Changing an antibody interface with a TusA-related sulfurtransferase

The target, a TusA-related sulfurtransferase from Clostridiaceae: MSDYRINFGKIIGPSDYSKLYDMLDILDKDDELIISIDATDATQSGGVFRVLEGNNFEVKTKGGNDDGKYNIIARRKG

The starting antibody Fv: VH: EVQLQESGPSLVKPSQTLSLTCSVTGDSSWYNEWSWIRKFPGNKLEYMGYIDTGGNTAYHPSLKSRISITRDTSKNQYYLQLNSVTTEDTATYYCARDFNYYWGQGTSVTVSS VL: DIVLTQSPATLSVTPGDSVSLSCRASQSTYNMLHWYQQKSHESPRLLIKYATTRESGIPSRFSGSGSGTDFTLSINSVETEDFGMYFCQQLFMDGLTFGGGTKLEIK

The two are predicted to dock like this:
């Protein structure tokens, strides 16, 4: 069981999604992925949720208060 | 189970604002997207925009200047406003939920004098 | 913006035929593509999610394949209830656009 982290800036573009997809390929079923987004525009999290759902991951928790970052926590389903 | 129902006027005059309501029942996940989509005569679909669980919106760029999507979470209702309509806005309007897995029945709107 | 081009626009077949419907994206959408069926006077019905995953309750004669820019919906042995419109939708970014649709009709 390992925890992995990706940090995105205020704008999530195609290169950021490529990095996300690469990370999803290396995660085992007991690993957790924490995705941090600068909290100025949480609407960009929608694309991240769709990628996670489409690649057999579930979102467990989400927060945006500790350091101004918007955090998405994901685990592989099954 | 999730159910969605659109309601609103079936006839709107040009230059007026089209206002539609989506009423939703059923369980929801921790994060949701509530979308509005329309189908034009000729069977062309257009994604209009969404509002998410946090109240944040995203709109199709071609509609950004005249669209507004809002919500009343106490009523579990989601609203579409489209300003300054023309006859080209004549379409069947749908609301959808959970990454467009669930669709309402649709409501037909005609824009005509 | 991501443009989805569906082909053919109309496909005329006899029940029992097997068919393939194409959706091509102007740029990569990875696996972020849905397929819908819409019959006359009905709402769209999700058939295939995320390019390849059949939605619960959808008959096994429907299958999806492809990734990136080229996607295919296959219907093995078309049944009379399958006639209608078929749409693809990309869910990657830039407006979550739909394809123009393919009409599947009886020959």
């Amino acid at each position: 069981m390992s925890d992995y982290r990706i940090n995105f800036g205020k704008i999530i573009g195609p290169s950021d999604y490529s990095k996300l997809y690469d990370m999803l390929d290396i995660l085992d079923k007991d690993d957790e992925l924490i995705i941090s987004i600068d909290a100025t525009d949480a609407t960009q999290s929608g694309g991240v949720f769709r990628v996670l759902e489409g690649n057999n991951f579930e979102v467990k928790t989400k927060g945006g208060n500790d350091d101004g970052k918007y955090n998405i926590i994901a685990r592989r389903k099954g | 189970e999730v159910q969605l129902q659109e309601s609103g006027p079936s006839l709107v005059k040009p230059s007026q604002t089209l206002s539609l309501t989506c009423s939703v029942t059923g369980d929801s996940s921790w994060y949701n997207e509530w979308s509005w989509i329309r189908k034009f005569p000729g069977n062309k679909l257009e994604y209009m925009g969404y509002i998410d669980t946090g109240g944040n919106t995203a709109y199709h760029p071609s509609l950004k200047s005249r669209i507004s999507i809002t919500r009343d979470t106490s009523k579990n209702q989601y609203y579409l406003q489209l300003n300054s309509v023309t006859t080209e806005d004549t379409a069947t309007y749908y609301c959808a939920r959970d990454f467009n897995y669930y669709w309402g029945q649709g409501t037909s709107v005609t824009v005509s004098s | 913006d991501i443009v989805l081009t569906q082909s053919p626009a109309t496909l005329s077949v006899t029940p029992g035929d097997s068919v393939s419907l194409s959706c091509r994206a102007s740029q990569s959408t990875y696996n972020m593509l849905h397929w819908y069926q819409q019959k006359s006077h009905e709402s769209p019905r999700l058939l295939i999610k995320y390019a390849t995953t059949r939605e619960s309750g959808i008959p096994s004669r429907f299958s999806g394949s492809g990734s990136g820019t080229d996607f295919t919906l296959s219907i093995n042995s078309v049944e009379t209830e399958d006639f209608g419109m078929y749409f693809c939708q990309q869910l990657f970014m830039d407006g979550l656009t739909f394809g123009g649709g393919t009409k599947l009709e009886i020959k």

Each chain is numbered sequentially, and residues without a VH or VL label belong to the target. The site is mostly helical, with Y17 and Y21 on one side and F49, R50 and E53 on the other, next to strand residue V59. At the start, VH E33 forms a salt bridge with R50. None of these antibodies has been made or assayed, and all structures and outcomes are computed. Each round changes the parent, the best design so far.

Round 1 makes VH F99Y and VL F92A. VH F99 lies against F49, R50 and E53, and VL F92 against Y17. The pair is predicted to destabilize the complex. No reliable pose emerges, so the added hydroxyl and the lost ring are both suspects.

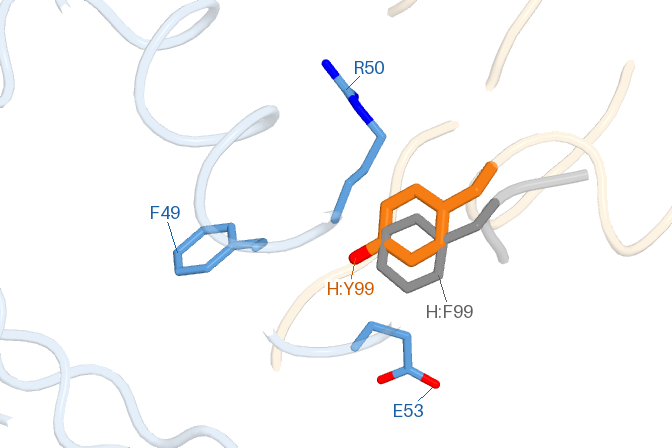
VH F99Y beside F49, R50 and E53, with the old side chain gray, the new one orange and target residues blue. Only one of the repeated predictions is pictured each time, with dashes for its possible hydrogen bonds; some don't hold up in repeat predictions, and the text doesn't count them.

Round 2 combines VH N32D/D98G with VL M32F/M93F. Neither VH residue holds a steady contact, while VL M32 touches R50 and V51 and VL M93 touches P14. The variant is expected to be a weaker binder. Its placement is uncertain, but a rigid ring at VL 32 may crowd the helix.

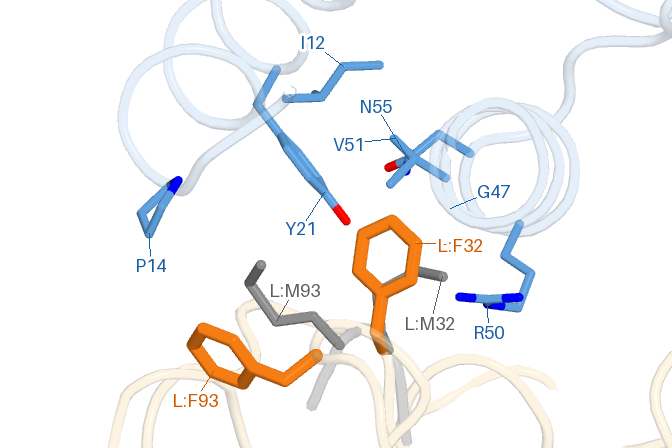
VL M32F/M93F, overlaid on the parent's pose, near P14, Y21, R50 and V51.

In round 3, VL N31G/L96V replaces an asparagine that hydrogen-bonds to Y21, N55 and the G54 backbone, and a leucine resting on R50. This is predicted to be very damaging. The binding geometry is unresolved, though glycine plainly cannot supply the amide's hydrogen bonds, a likely cost.

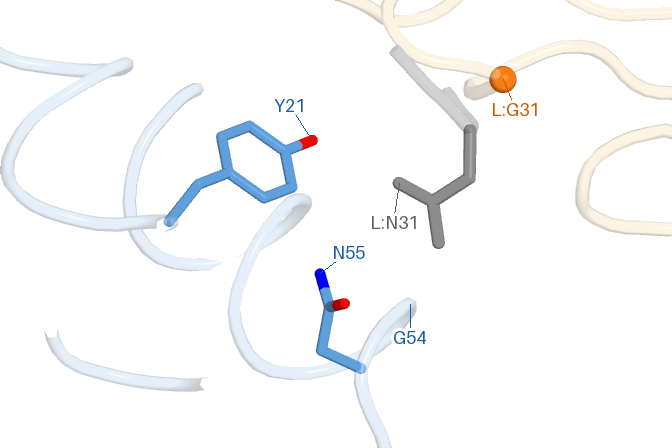
VL N31G near Y21, G54 and N55.

Round 4 brings VH G54D and VL Y30F. The glycine has no stable contact, and the tyrosine leans on Y21. The changes are predicted to boost binding, and the variant becomes the parent. VH D54 forms a salt bridge with K62 and a hydrogen bond with Y70, while VL F30 spans Y17, S18 and Y21. Either the new charge pair or the broader packing could be responsible.

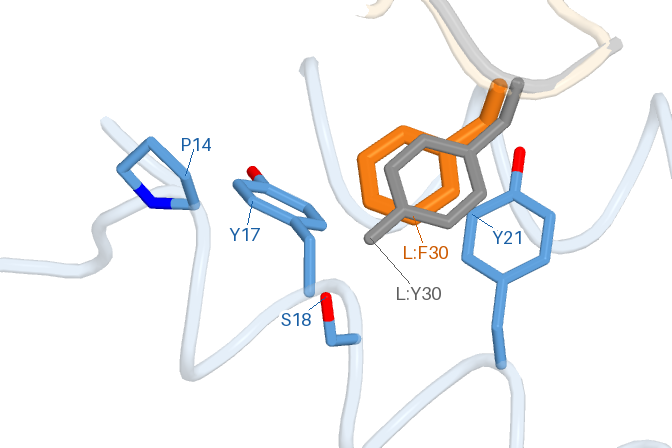
VL Y30F with P14, Y17, S18 and Y21.

Round 5 tries VH Y31W with VL F30P/F92M/L96E. VH Y31 touches F49 and K62, VL F30 the Y17–Y21 patch, VL F92 Y17, and VL L96 R50. A much weaker binder is expected. The model finds no dependable pose, perhaps because four packing residues change at once.

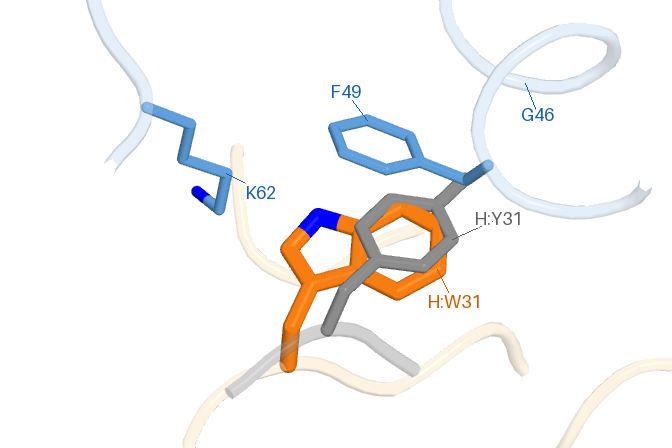
VH Y31W, superposed on the parent's pose, near G46, F49 and K62.

Round 6 pairs VH W30E with VL F30L, replacing a ring on V59 and K62 and another on Y17, S18 and Y21. The pair is predicted to be severely harmful. No convincing arrangement results, and the loss of two broad aromatic surfaces is a plausible cause.

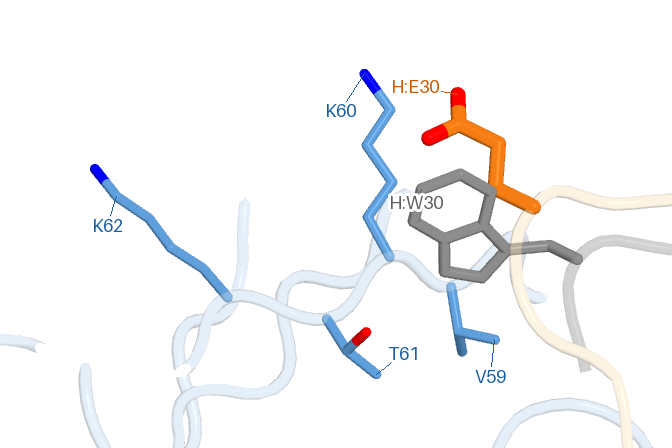
VH W30E beside V59, K60, T61 and K62.

Round 7 makes VH F99L and VL L91N. The phenylalanine meets R50 and E53, and the leucine touches R50 and hydrogen-bonds to it through its backbone. This is predicted to diminish binding sharply. Both replacements keep those contacts, which therefore do not explain the drop. A poorer fit or a partly buried amide might.

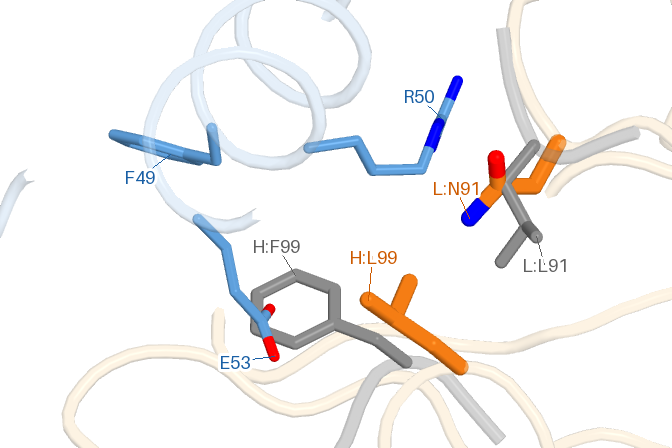
VH F99L and VL L91N around F49, R50 and E53.

Round 8 turns to VL F92L/M93F. VL F92 sits on Y17, and VL M93 now lacks a steady partner. The pair is predicted to be advantageous and is carried forward. VL L92 keeps Y17 and adds a backbone hydrogen bond to R50, which VL F93 grazes. VH N56 gains contact with A42, while VL N31 loses its bond to G54. The loop may simply settle better against the target.

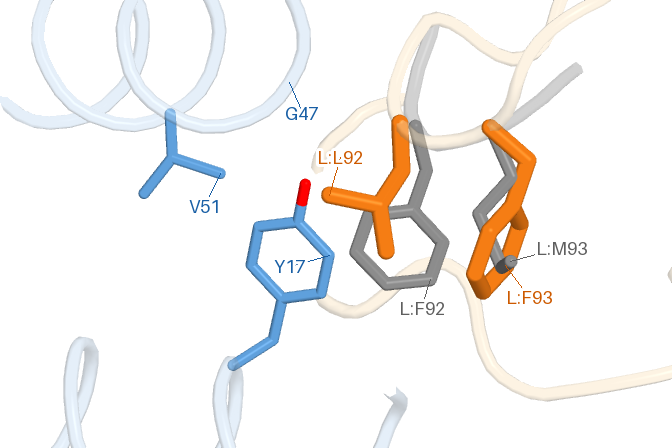
VL F92L/M93F near Y17, G47 and V51.

Round 9 combines VH D54G/F99E with VL L92D/L96M. VH D54 binds K62 and Y70, VH F99 touches R50 and E53, VL L92 meets Y17 and R50, and VL L96 rests on R50. The set is predicted to destabilize the complex greatly. Without a trustworthy pose, the likely causes are the lost salt bridge and acids replacing nonpolar residues, one beside acidic E53.

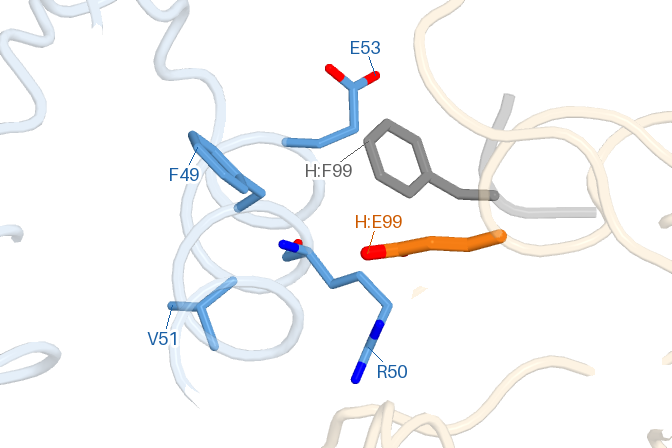
VH F99E, placed on the parent's pose, with F49, R50, V51 and E53.

Round 10 introduces VH A58N and VL F30Y/G95P/L96S. VL F30 covers Y17, S18 and Y21, VL L96 touches R50, and the other two make no lasting contact. The set is predicted to be helpful and gives the new parent. The restored VL Y30 keeps that packing and hydrogen-bonds to the S18 backbone, and VL L91 packs against R50. The other three new residues have no steady target contact, though proline may stiffen the loop.

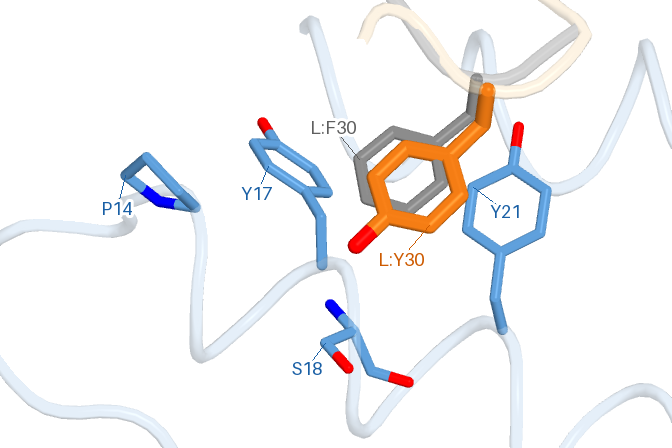
VL F30Y with P14, Y17, S18 and Y21.

Round 11 makes VH N32D/N56F/D98T and VL M32L. VH N56 only brushes A42 and T43, VL M32 lies on R50 and V51, and the others have no steady partner. The variant is expected to be a stronger binder and takes over as parent. VH F56 packs against A42, T43 and Y70, VH N58 bonds to the T43 backbone, and VL L32 keeps the methionine's contacts, although VL L92 loses its bond to R50. The newly covered patch is a plausible source of the gain. VH N32D, like VL M93F, also appeared in round 2, so neither rules out a good design.

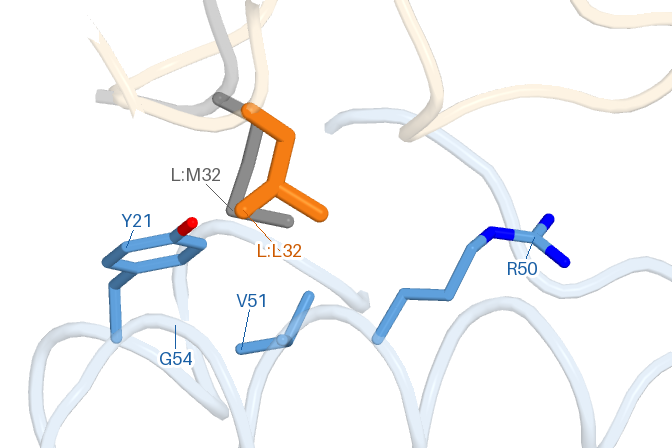
VL M32L among Y21, R50, V51 and G54.

Round 12 tests VH E33M/D52E. VH E33 is salt-bridged to R50, and VH D52 skims S45. The pair is predicted to be harmful. Methionine still touches R50 but cannot pair with its charge, VH E52 only grazes A42 and K62, and VH Y50 loses its hydrogen bond to R50. Weaker polar support for the arginine probably outweighs new VH W30 contacts with E53 and E58.

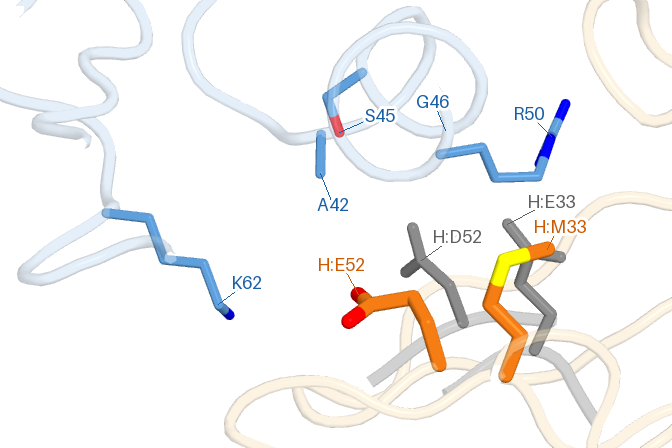
VH E33M/D52E near A42, S45, R50 and K62.

Round 13 moves a hydroxyl with VH Y50F/F56Y. VH Y50 hydrogen-bonds to R50, and VH F56 covers A42, T43 and Y70. The swap is predicted to diminish binding. VH F50 hardly reaches R50. VH Y56 bonds to the T43 backbone as VH N58 lets go of it, but leaves A42 and Y70. Either loss could account for the result.

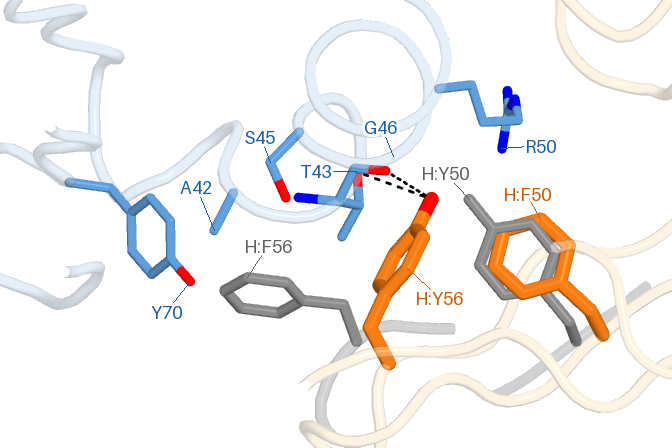
VH Y50F/F56Y with A42, T43, R50 and Y70.

Round 14 makes VL Y30I/Y50Q, where the first ring touches Y21 and the second E53 and G54. The variant is expected to be a far weaker binder. Isoleucine reaches Y17, S18 and Y21, and glutamine bonds to the G54 backbone but leaves E53. Across the interface, VH D54 loses Y70 and VH W30 shifts away from K62, suggesting that the rings help seat the whole Fv.

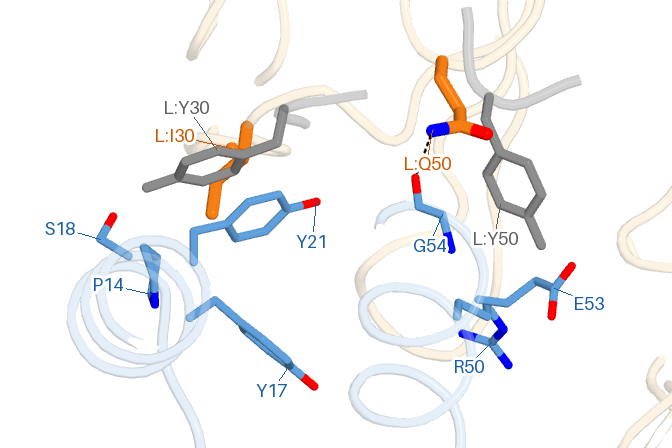
VL Y30I/Y50Q near Y17, S18, Y21, E53 and G54.

Round 15 joins VH D54T/F56Y/F99I with VL L91G. VH D54 binds K62 and Y70, VH F56 covers A42, T43 and Y70, VH F99 spans F49, R50 and E53, and VL L91 holds R50. The combination is predicted to be highly damaging. VH T54 merely touches Y70, VH Y56 loses Y70, VH I99 loses F49, and VL G91 keeps only the backbone bond. VH Y50 also releases R50. These losses probably add up.

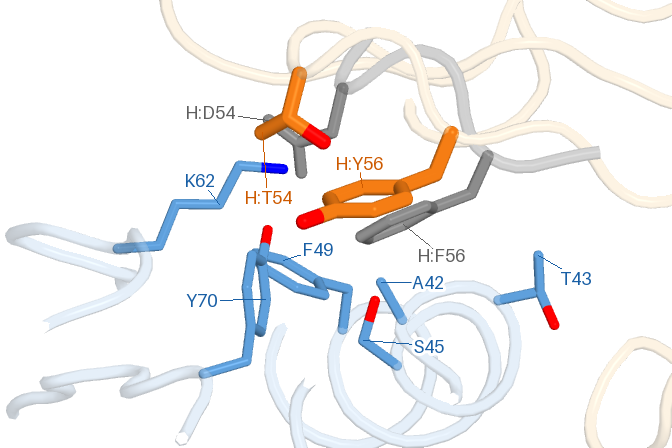
VH D54T/F56Y near A42, T43, K62 and Y70.

The best design comes from round 11 and is expected to bind far more strongly than the start, in a confidently modelled pose. It carries VH N32D/G54D/N56F/A58N/D98T and VL M32L/F92L/M93F/G95P/L96S.

Its sequence: VH: EVQLQESGPSLVKPSQTLSLTCSVTGDSSWYDEWSWIRKFPGNKLEYMGYIDTDGFTNYHPSLKSRISITRDTSKNQYYLQLNSVTTEDTATYYCARTFNYYWGQGTSVTVSS VL: DIVLTQSPATLSVTPGDSVSLSCRASQSTYNLLHWYQQKSHESPRLLIKYATTRESGIPSRFSGSGSGTDFTLSINSVETEDFGMYFCQQLLFDPSTFGGGTKLEIK

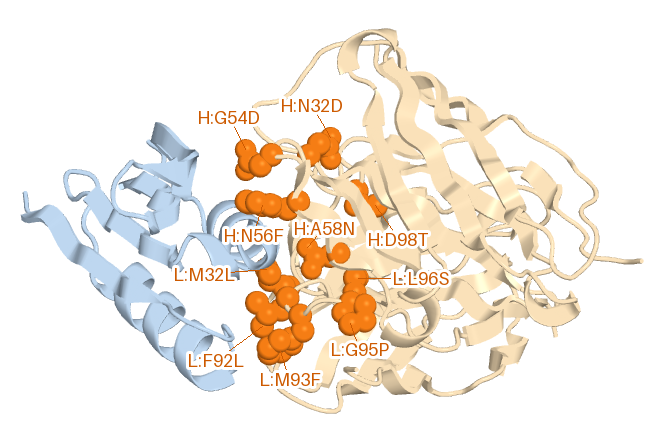
The final complex, with the target pale blue, the binder pale orange and side chains that differ from the start as orange spheres.

Because every round changes several residues, the preferences of single positions are inferences. The predictions favor surrounding R50 with acids at VH 33 and VL 94, a tyrosine hydroxyl at VH 50, phenylalanine at VH 99 and leucines at VL 32 and 91. On the strand side, they favor aspartate at VH 54 for K62 and Y70, phenylalanine at VH 56 for A42, T43 and Y70, and aromatics at VH 30 and 31 over F49. Along the helices, they favor rings at VL 30 and 50, asparagine at VL 31 for Y21 and N55, and leucine and phenylalanine at VL 92 and 93 by Y17. They argue against removing the salt bridges, replacing VH F99, or trading the rings at VH 30, VL 30 and VL 50 for nonaromatic side chains, even when the substitute still touches the target.